Designing a minibinder against a bacterial PIN family toxin

The target is a bacterial protein of the PIN family, the putative toxin component of a toxin-antitoxin system. Every structure and binding effect described here is computed, not measured.

Target sequence: MLKVVLDTNVIVSGLNFPTSNPAKILLLVASGEIANLTSIHILNETKRILVDKFCWKGNEVEAAEVWLKTFSKSVNPKGRITVIDDESDNRILECAIEGQADFIISGDHHLTDLENYQGIKIVNPATFLALMTRLDEA

Starting design, 67 residues: DESERERREFKEAYRELAREYLRLLRAGGDEEAIERIRSLLRKAFILLFQSGDRVAARFIESFLRSV

This is the structural model for those sequences.
Amino acid sequence: MLKVVLDTNVIVSGLNFPTSNPAKILLLVASGEIANLTSIHILNETKRILVDKFCWKGNEVEAAEVWLKTFSKSVNPKGRITVIDDESDNRILECAIEGQADFIISGDHHLTDLENYQGIKIVNPATFLALMTRLDEA
Amino acid sequence: DESERERREFKEAYRELAREYLRLLRAGGDEEAIERIRSLLRKAFILLFQSGDRVAARFIESFLRSV
Repeated sequence: MLKVVLDTNVIVSGLNFPTSNPAKILLLVASGEIANLTSIHILNETKRILVDKFCWKGNEVEAAEVWLKTFSKSVNPKGRITVIDDESDNRILECAIEGQADFIISGDHHLTDLENYQGIKIVNPATFLALMTRLDEA
Repeated sequence: DESERERREFKEAYRELAREYLRLLRAGGDEEAIERIRSLLRKAFILLFQSGDRVAARFIESFLRSV
């Protein structure tokens, strides 16, 4: 089963836009077709953005956190990565390394421009869904 | 314990609903069924906090039986 790390904005988009490619990826996580790896950083960033940008109420944010914890495996990165100037992106990379992810799924070109980091493929949501379609055909 | 069992029941019920939604999307069809399942996924998400995992699981199971 493929192991993925979802960038914070992929999670936020999936929760707010139910017909979007990120929403389809969250559905793959919920169905058990892919394994999602997360961290306290990703969870906290998600909660902050839901409140600050999308005006989610406290009970809605708490439900999102419970959902994410229910359908994800938490990892606790032991090392610090400083490859990228954006510290949030570094926290994504270290989560993926610690969890031995196959993919990082992100719409951020700073991450996707790396294409591959230590054997971990970095793709946007549309590219990932296209890969999943090819795997289903095999 | 009882709290962990309730979470597993919710997870199983929600997962089954998510699989059915994926099936309908892949079949390329029935927009009414797709929207109904999307609404149920949203309601189950909200009920998780307000009513506990067992109530959300029962809500989802009711829907699956009607499909």

The starting design lays two helices against the target. Along helix 1, binder R7, F10, K11 and Y14 cover target W67, T70 and F71. Binder R15, A18 and R19 gather around target A30 and S31, binder Y21 and L22 meet the patch formed by target L27 and L28, and binder R26 reaches target E33 and D136. From helix 2, binder R38 touches target P18, while binder F45, L48 and F49 lie along the target's stretch from W56 to W67. Each candidate changes the binder and is compared with the incumbent, the best design so far.

1. A18M in helix 1 and F45H in helix 2 together rank worse than the starting design. The small binder A18 sits against target A30 and S31, and binder F45 nestles among target W56, A63, A64 and W67. Methionine may crowd the first site, and histidine may be too polar for the second. The candidate cannot be placed reliably, so its contacts are unknown.

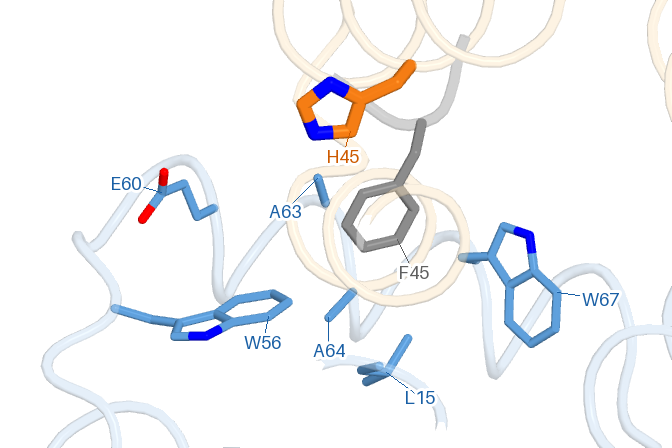
Binder F45H overlaid on the earlier pose, with the old side chain gray, the new one orange, and target residues including W56, A63 and W67 blue. Dashes in these pictures mark polar contacts in a single prediction; the text counts only contacts that most of the models share.

2. Y21W with F45A is predicted to weaken binding, and no dependable complex emerges. Tryptophan adds bulk where binder Y21 leans on target L27, while alanine removes the ring that reaches target W56 and W67. Lost hydrophobic packing is a plausible cause, though either change could be responsible.

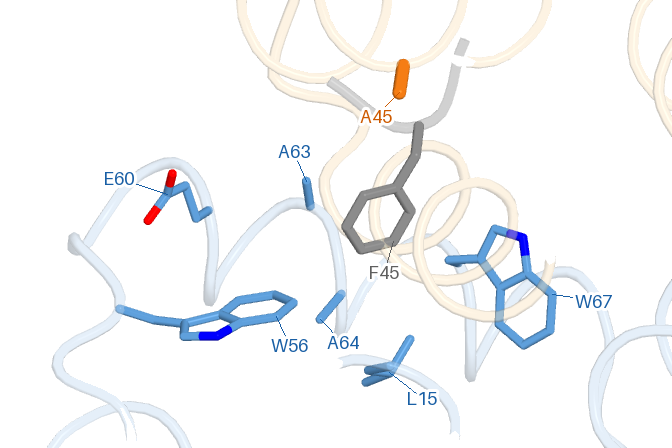
Binder F45A overlaid on the earlier pose, near target W56, A63, A64 and W67.

3. R19L alone underperforms in silico. Binder R19 rests against target S31 and hydrogen bonds to its backbone, which a leucine side chain cannot do. The candidate's placement is uncertain, but this single change suggests that the site favors arginine's long, polar reach.

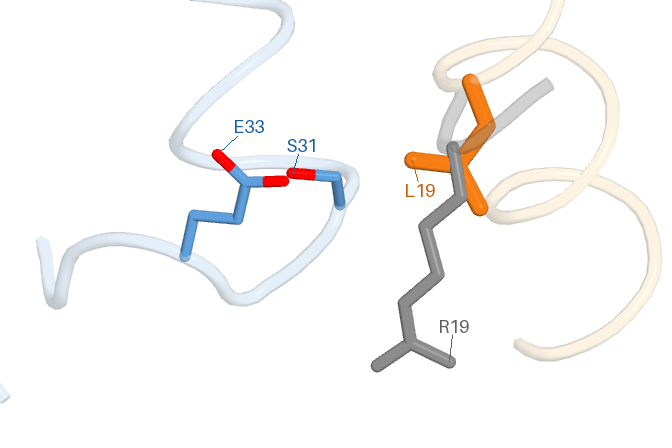
Binder R19L beside target S31 and E33.

4. With R26Y and F49L, the binder is less likely to bind, by the model. Tyrosine lacks the charge behind binder R26's salt bridges to target E33 and D136, and leucine offers less surface than binder F49 does to target N59 and A63. No trustworthy arrangement is found, and the two effects cannot be separated.

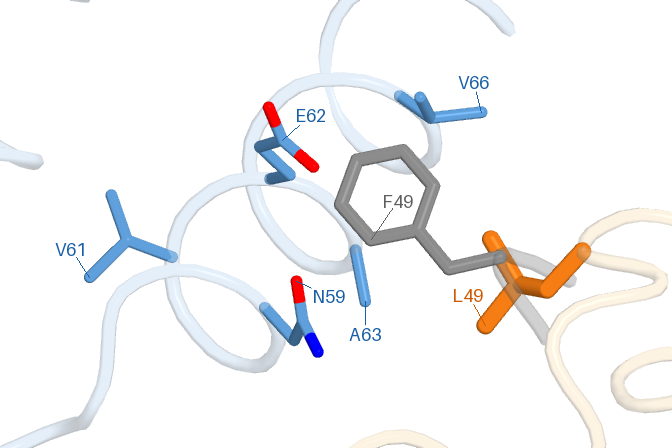
Binder F49L near target N59, A63 and V66.

5. The pair Y14M and F49M ranks worse. Binder Y14 spans target A30, W67 and F71, a largely aromatic patch that suits a ring, and binder F49 lies on target N59 and A63. Flexible methionines may cover these surfaces less well, but the modelled complex is too uncertain to show where the fault lies.

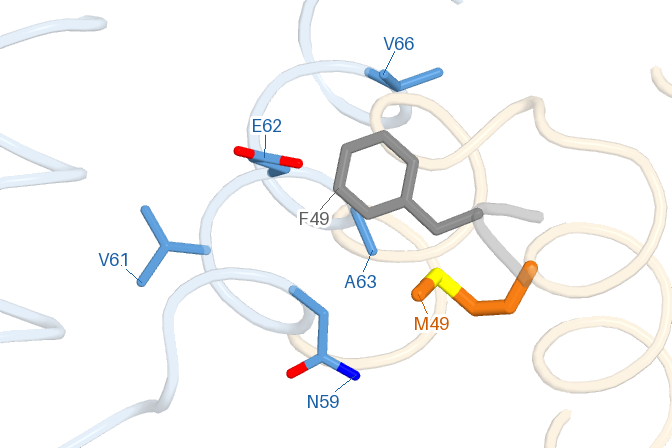
Binder F49M overlaid on the earlier pose, near target N59, E62 and A63.

6. Combining R19L and R26H is predicted to weaken binding, and leaves the binder without a clear position. Leucine gives up the hydrogen bond to target S31, while histidine, short and mostly neutral, is an unlikely substitute for arginine beside target E33 and D136. R19L already underperforms alone, so histidine's share is unknown.

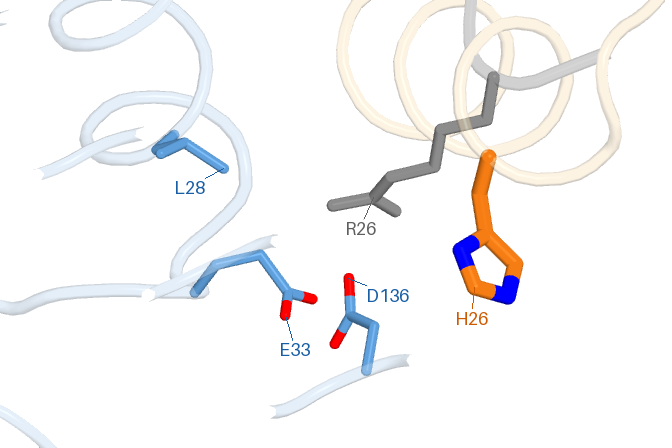
Binder R26H with target L28, E33 and D136.

7. K11V and R19S, both in helix 1, underperform in silico. Binder K11 lays its long side chain across target T70 and F71, which valine may not reach. Serine can hydrogen bond, but is probably too short to replace binder R19 at target S31. There is no reliable structure on which to check either idea.

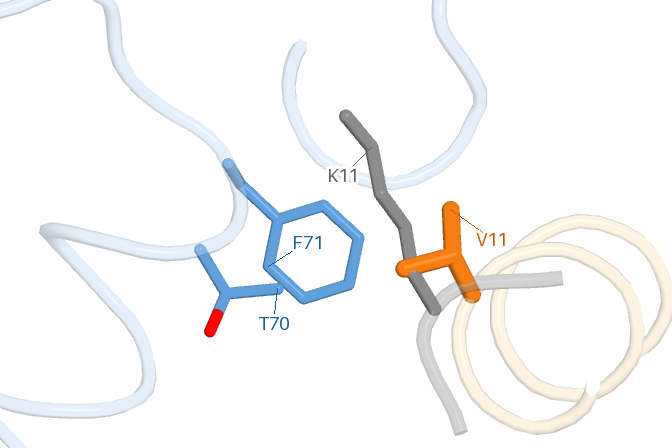
Binder K11V beside target T70 and F71.

8. A18H with R19Y ranks worse, so the starting design remains the incumbent. These neighbors lie against target S31, with binder A18 also touching target A30. Two rings may be too much for such a close approach, and arginine's backbone hydrogen bond is put at risk. The new contacts cannot be established.

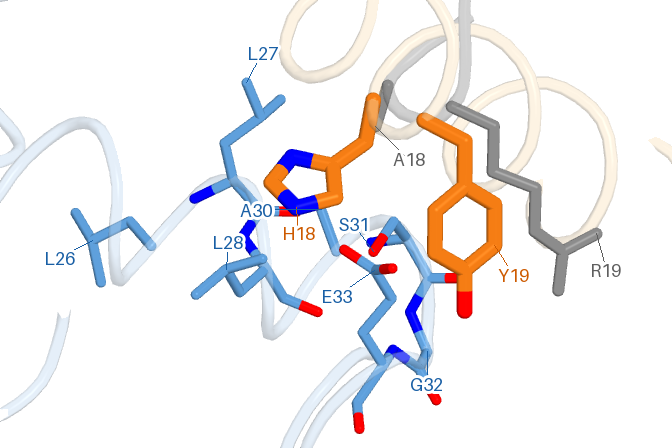
Binder A18H and R19Y overlaid on the earlier pose, around target L27, A30 and S31.

9. R15Q with F49M is predicted to strengthen binding greatly, and both changes enter the incumbent. Binder Q15 keeps arginine's hydrogen bond to the target A30 backbone and its contact with target S31, but leaves target G32. Binder M49 stays on target A63 and trades target N59 for E60. Elsewhere, binder L25 gains target L135, and binder R26 loses its bridge to target D136. Glutamine may supply the same bond more compactly. However, neither change is tested alone, and F49M also appears in the worse-ranked candidate 5.

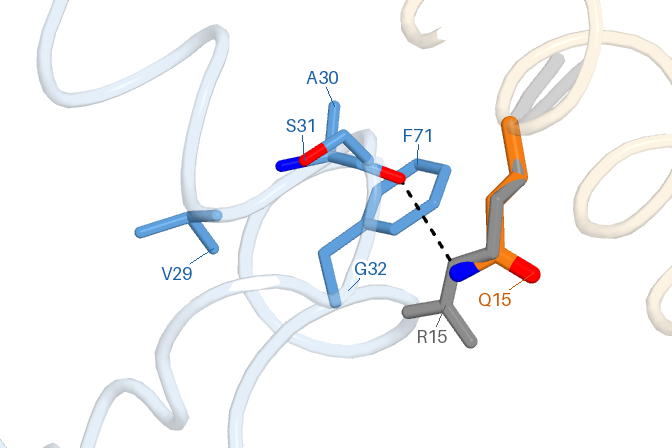
Binder R15Q beside target A30, S31 and G32.

10. R19N and R26Y rank far worse than the new incumbent, with no convincing fit to the target. Asparagine is polar but may fall short of the target S31 backbone that binder R19 reaches. Tyrosine cannot reproduce binder R26's remaining salt bridge, to target E33.

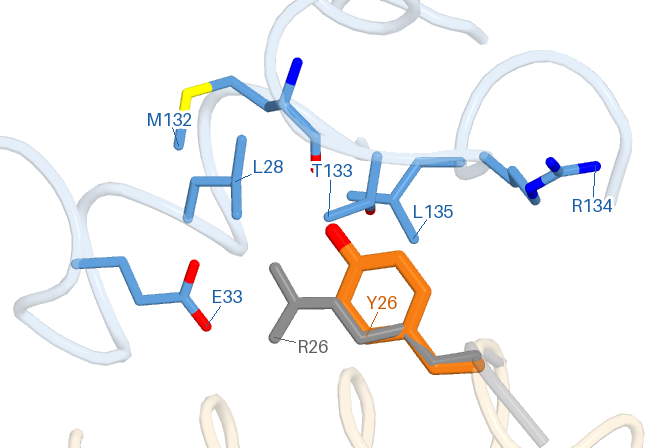
Binder R26Y overlaid on the earlier pose, near target L28, E33 and L135.

11. R26F on its own makes the design far less likely to bind, by the model. Phenylalanine removes the positive charge paired with target E33, and the binder's location becomes uncertain. Because the change is isolated, it points to a need for that charge, consistent with the tyrosine and histidine candidates at this position.

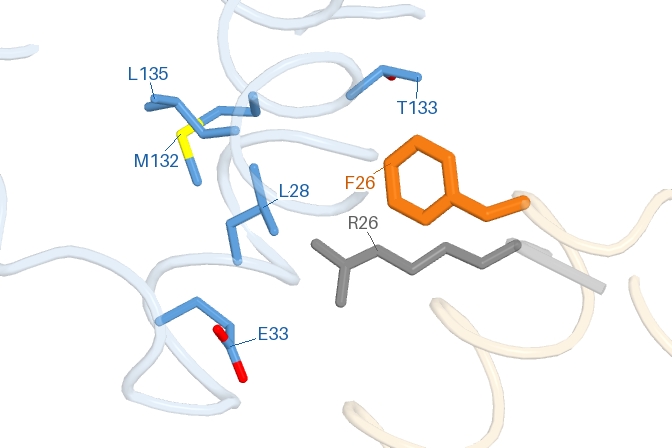
Binder R26F among target L28, E33, M132 and L135.

12. L40A, in helix 2, outperforms the incumbent in silico and is carried forward. Neither leucine nor alanine makes a lasting contact with the target here. Elsewhere, binder M49 picks up target N59 and binder L48 leaves target V66. The smaller residue might let the helices settle differently, but the contacts do not explain the gain.

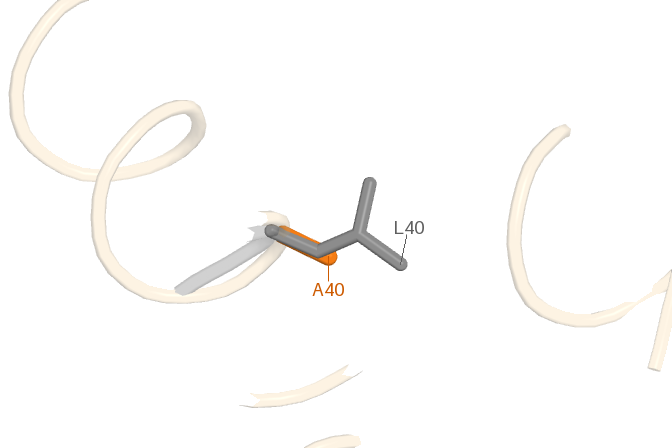
Binder L40A, with no target residue close enough to be drawn.

13. R7S with R38V is predicted to weaken binding sharply. Binder R7 lies against target T70, whereas serine finds no consistent partner. Binder R38, which touches target T19 in the incumbent, becomes a valine touching target P18. Binder Y14 also loses a hydrogen bond it has by now formed with target W67. Long side chains may help hold these edges of the interface, though which matters more is unresolved.

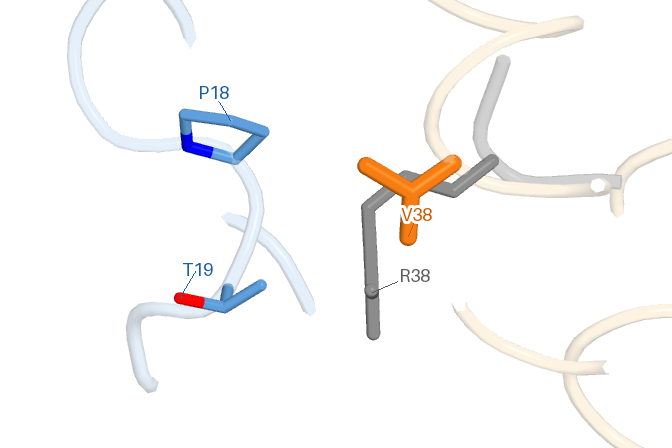
Binder R38V beside target P18 and T19.

14. E16K in helix 1 and L41N in helix 2 rank better, and both are kept. Binder position 16 has no persistent target contact before or after, and asparagine gives up binder L41's faint touch on target L27. Binder F10 gains target W67 and binder L48 gains target A63. Meanwhile, target W67 loses its hydrogen bond with binder Y14 and its contact with binder F45, and binder L22 leaves target L135. This reshuffling offers no clear explanation, although it suggests that the Y14 hydrogen bond is dispensable.

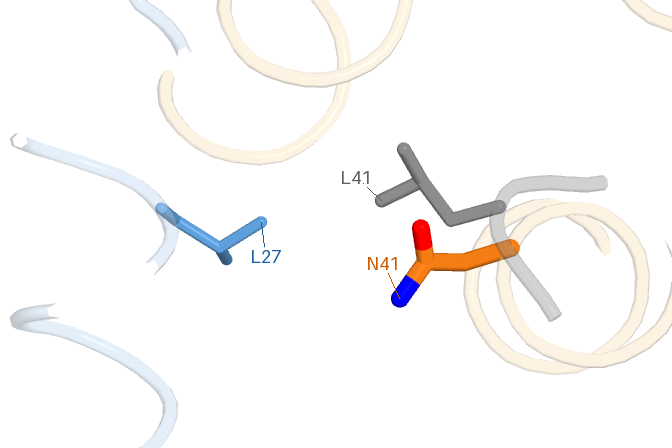
Binder L41N near target L27.

15. L25E with R42E underperforms in silico. Binder L25 only grazes target K24 and L27, and glutamate retains just the brush with K24. Binder E42 meets target P18, where arginine had no regular contact. These small differences hardly account for the result; added negative charge may be unwelcome near a target surface bearing E33 and E60.

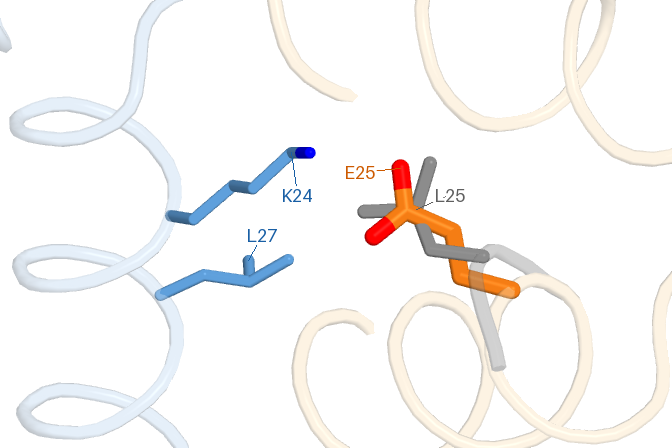
Binder L25E near target K24 and L27.

16. The candidate carrying L22F and F45M ranks far worse. Binder F22 still meets target L27 and L28, but binder M45 touches target W67 in place of W56, A63 and A64. In helix 1, binder Y14 and A18 gain target L27, and binder Y21 gains target K24. In helix 2, binder R38 loses target T19 and binder L48 loses target A63. This suggests a shift that loosens helix 2, which either change could cause.

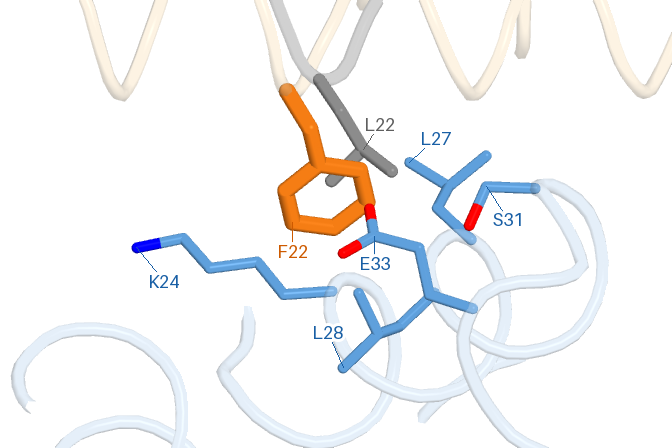
Binder L22F with target K24, L27 and L28.

17. R19Y and L22Y are predicted to weaken binding greatly, and the incumbent stands. Bulky rings replace both the arginine that bonds to target S31 and the leucine that fits against target L27 and L28. Crowding and a lost hydrogen bond are reasonable guesses, but the complex is too poorly defined to confirm them.

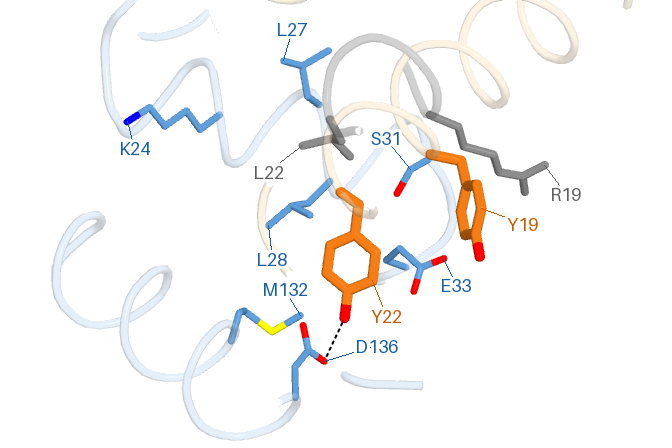
Binder L22Y and R19Y near target L27, L28, S31 and E33.

The best design is candidate 14, which carries R15Q, E16K, L40A, L41N and F49M. It ranks far better than the start, and its interface is predicted with confidence.

Final design: DESERERREFKEAYQKLAREYLRLLRAGGDEEAIERIRSANRKAFILLMQSGDRVAARFIESFLRSV

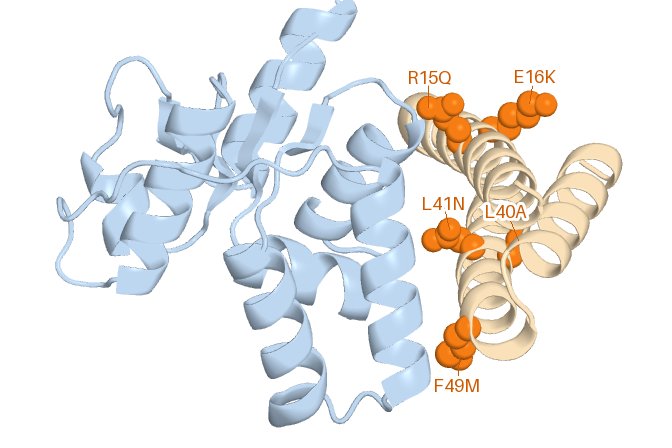
The final complex, with the target pale blue, the binder pale orange, and side chains that differ from the start as orange spheres.

For this target, the predictions favor a binder with two long, positively charged side chains on helix 1: R19, hydrogen bonded to the target S31 backbone, and R26, paired with target E33 and, in the final complex, D136 again. These have the firmest support, since replacing either alone ranks worse, as does every combination that removes one.

Around them, the predictions favor closely fitted packing, though the evidence comes from paired changes. That means a small binder A18 against target A30 and S31, binder Y21 and an aliphatic L22 on the target's L27 and L28 patch, an aromatic binder Y14 beside target W67 and F71, and an aromatic binder F45 against target W56, A63 and A64. Long side chains at binder positions 7, 11 and 38 cover the edges. Binder Q15 beside target S31 and binder M49 beside target E60 are favored together, and changes away from direct contact, such as L40A, can also help.

The predictions argue against trading either key arginine for a neutral residue and, more tentatively, against enlarging binder positions 18, 21 or 22, replacing Y14 or F45, or placing glutamates at both 25 and 42.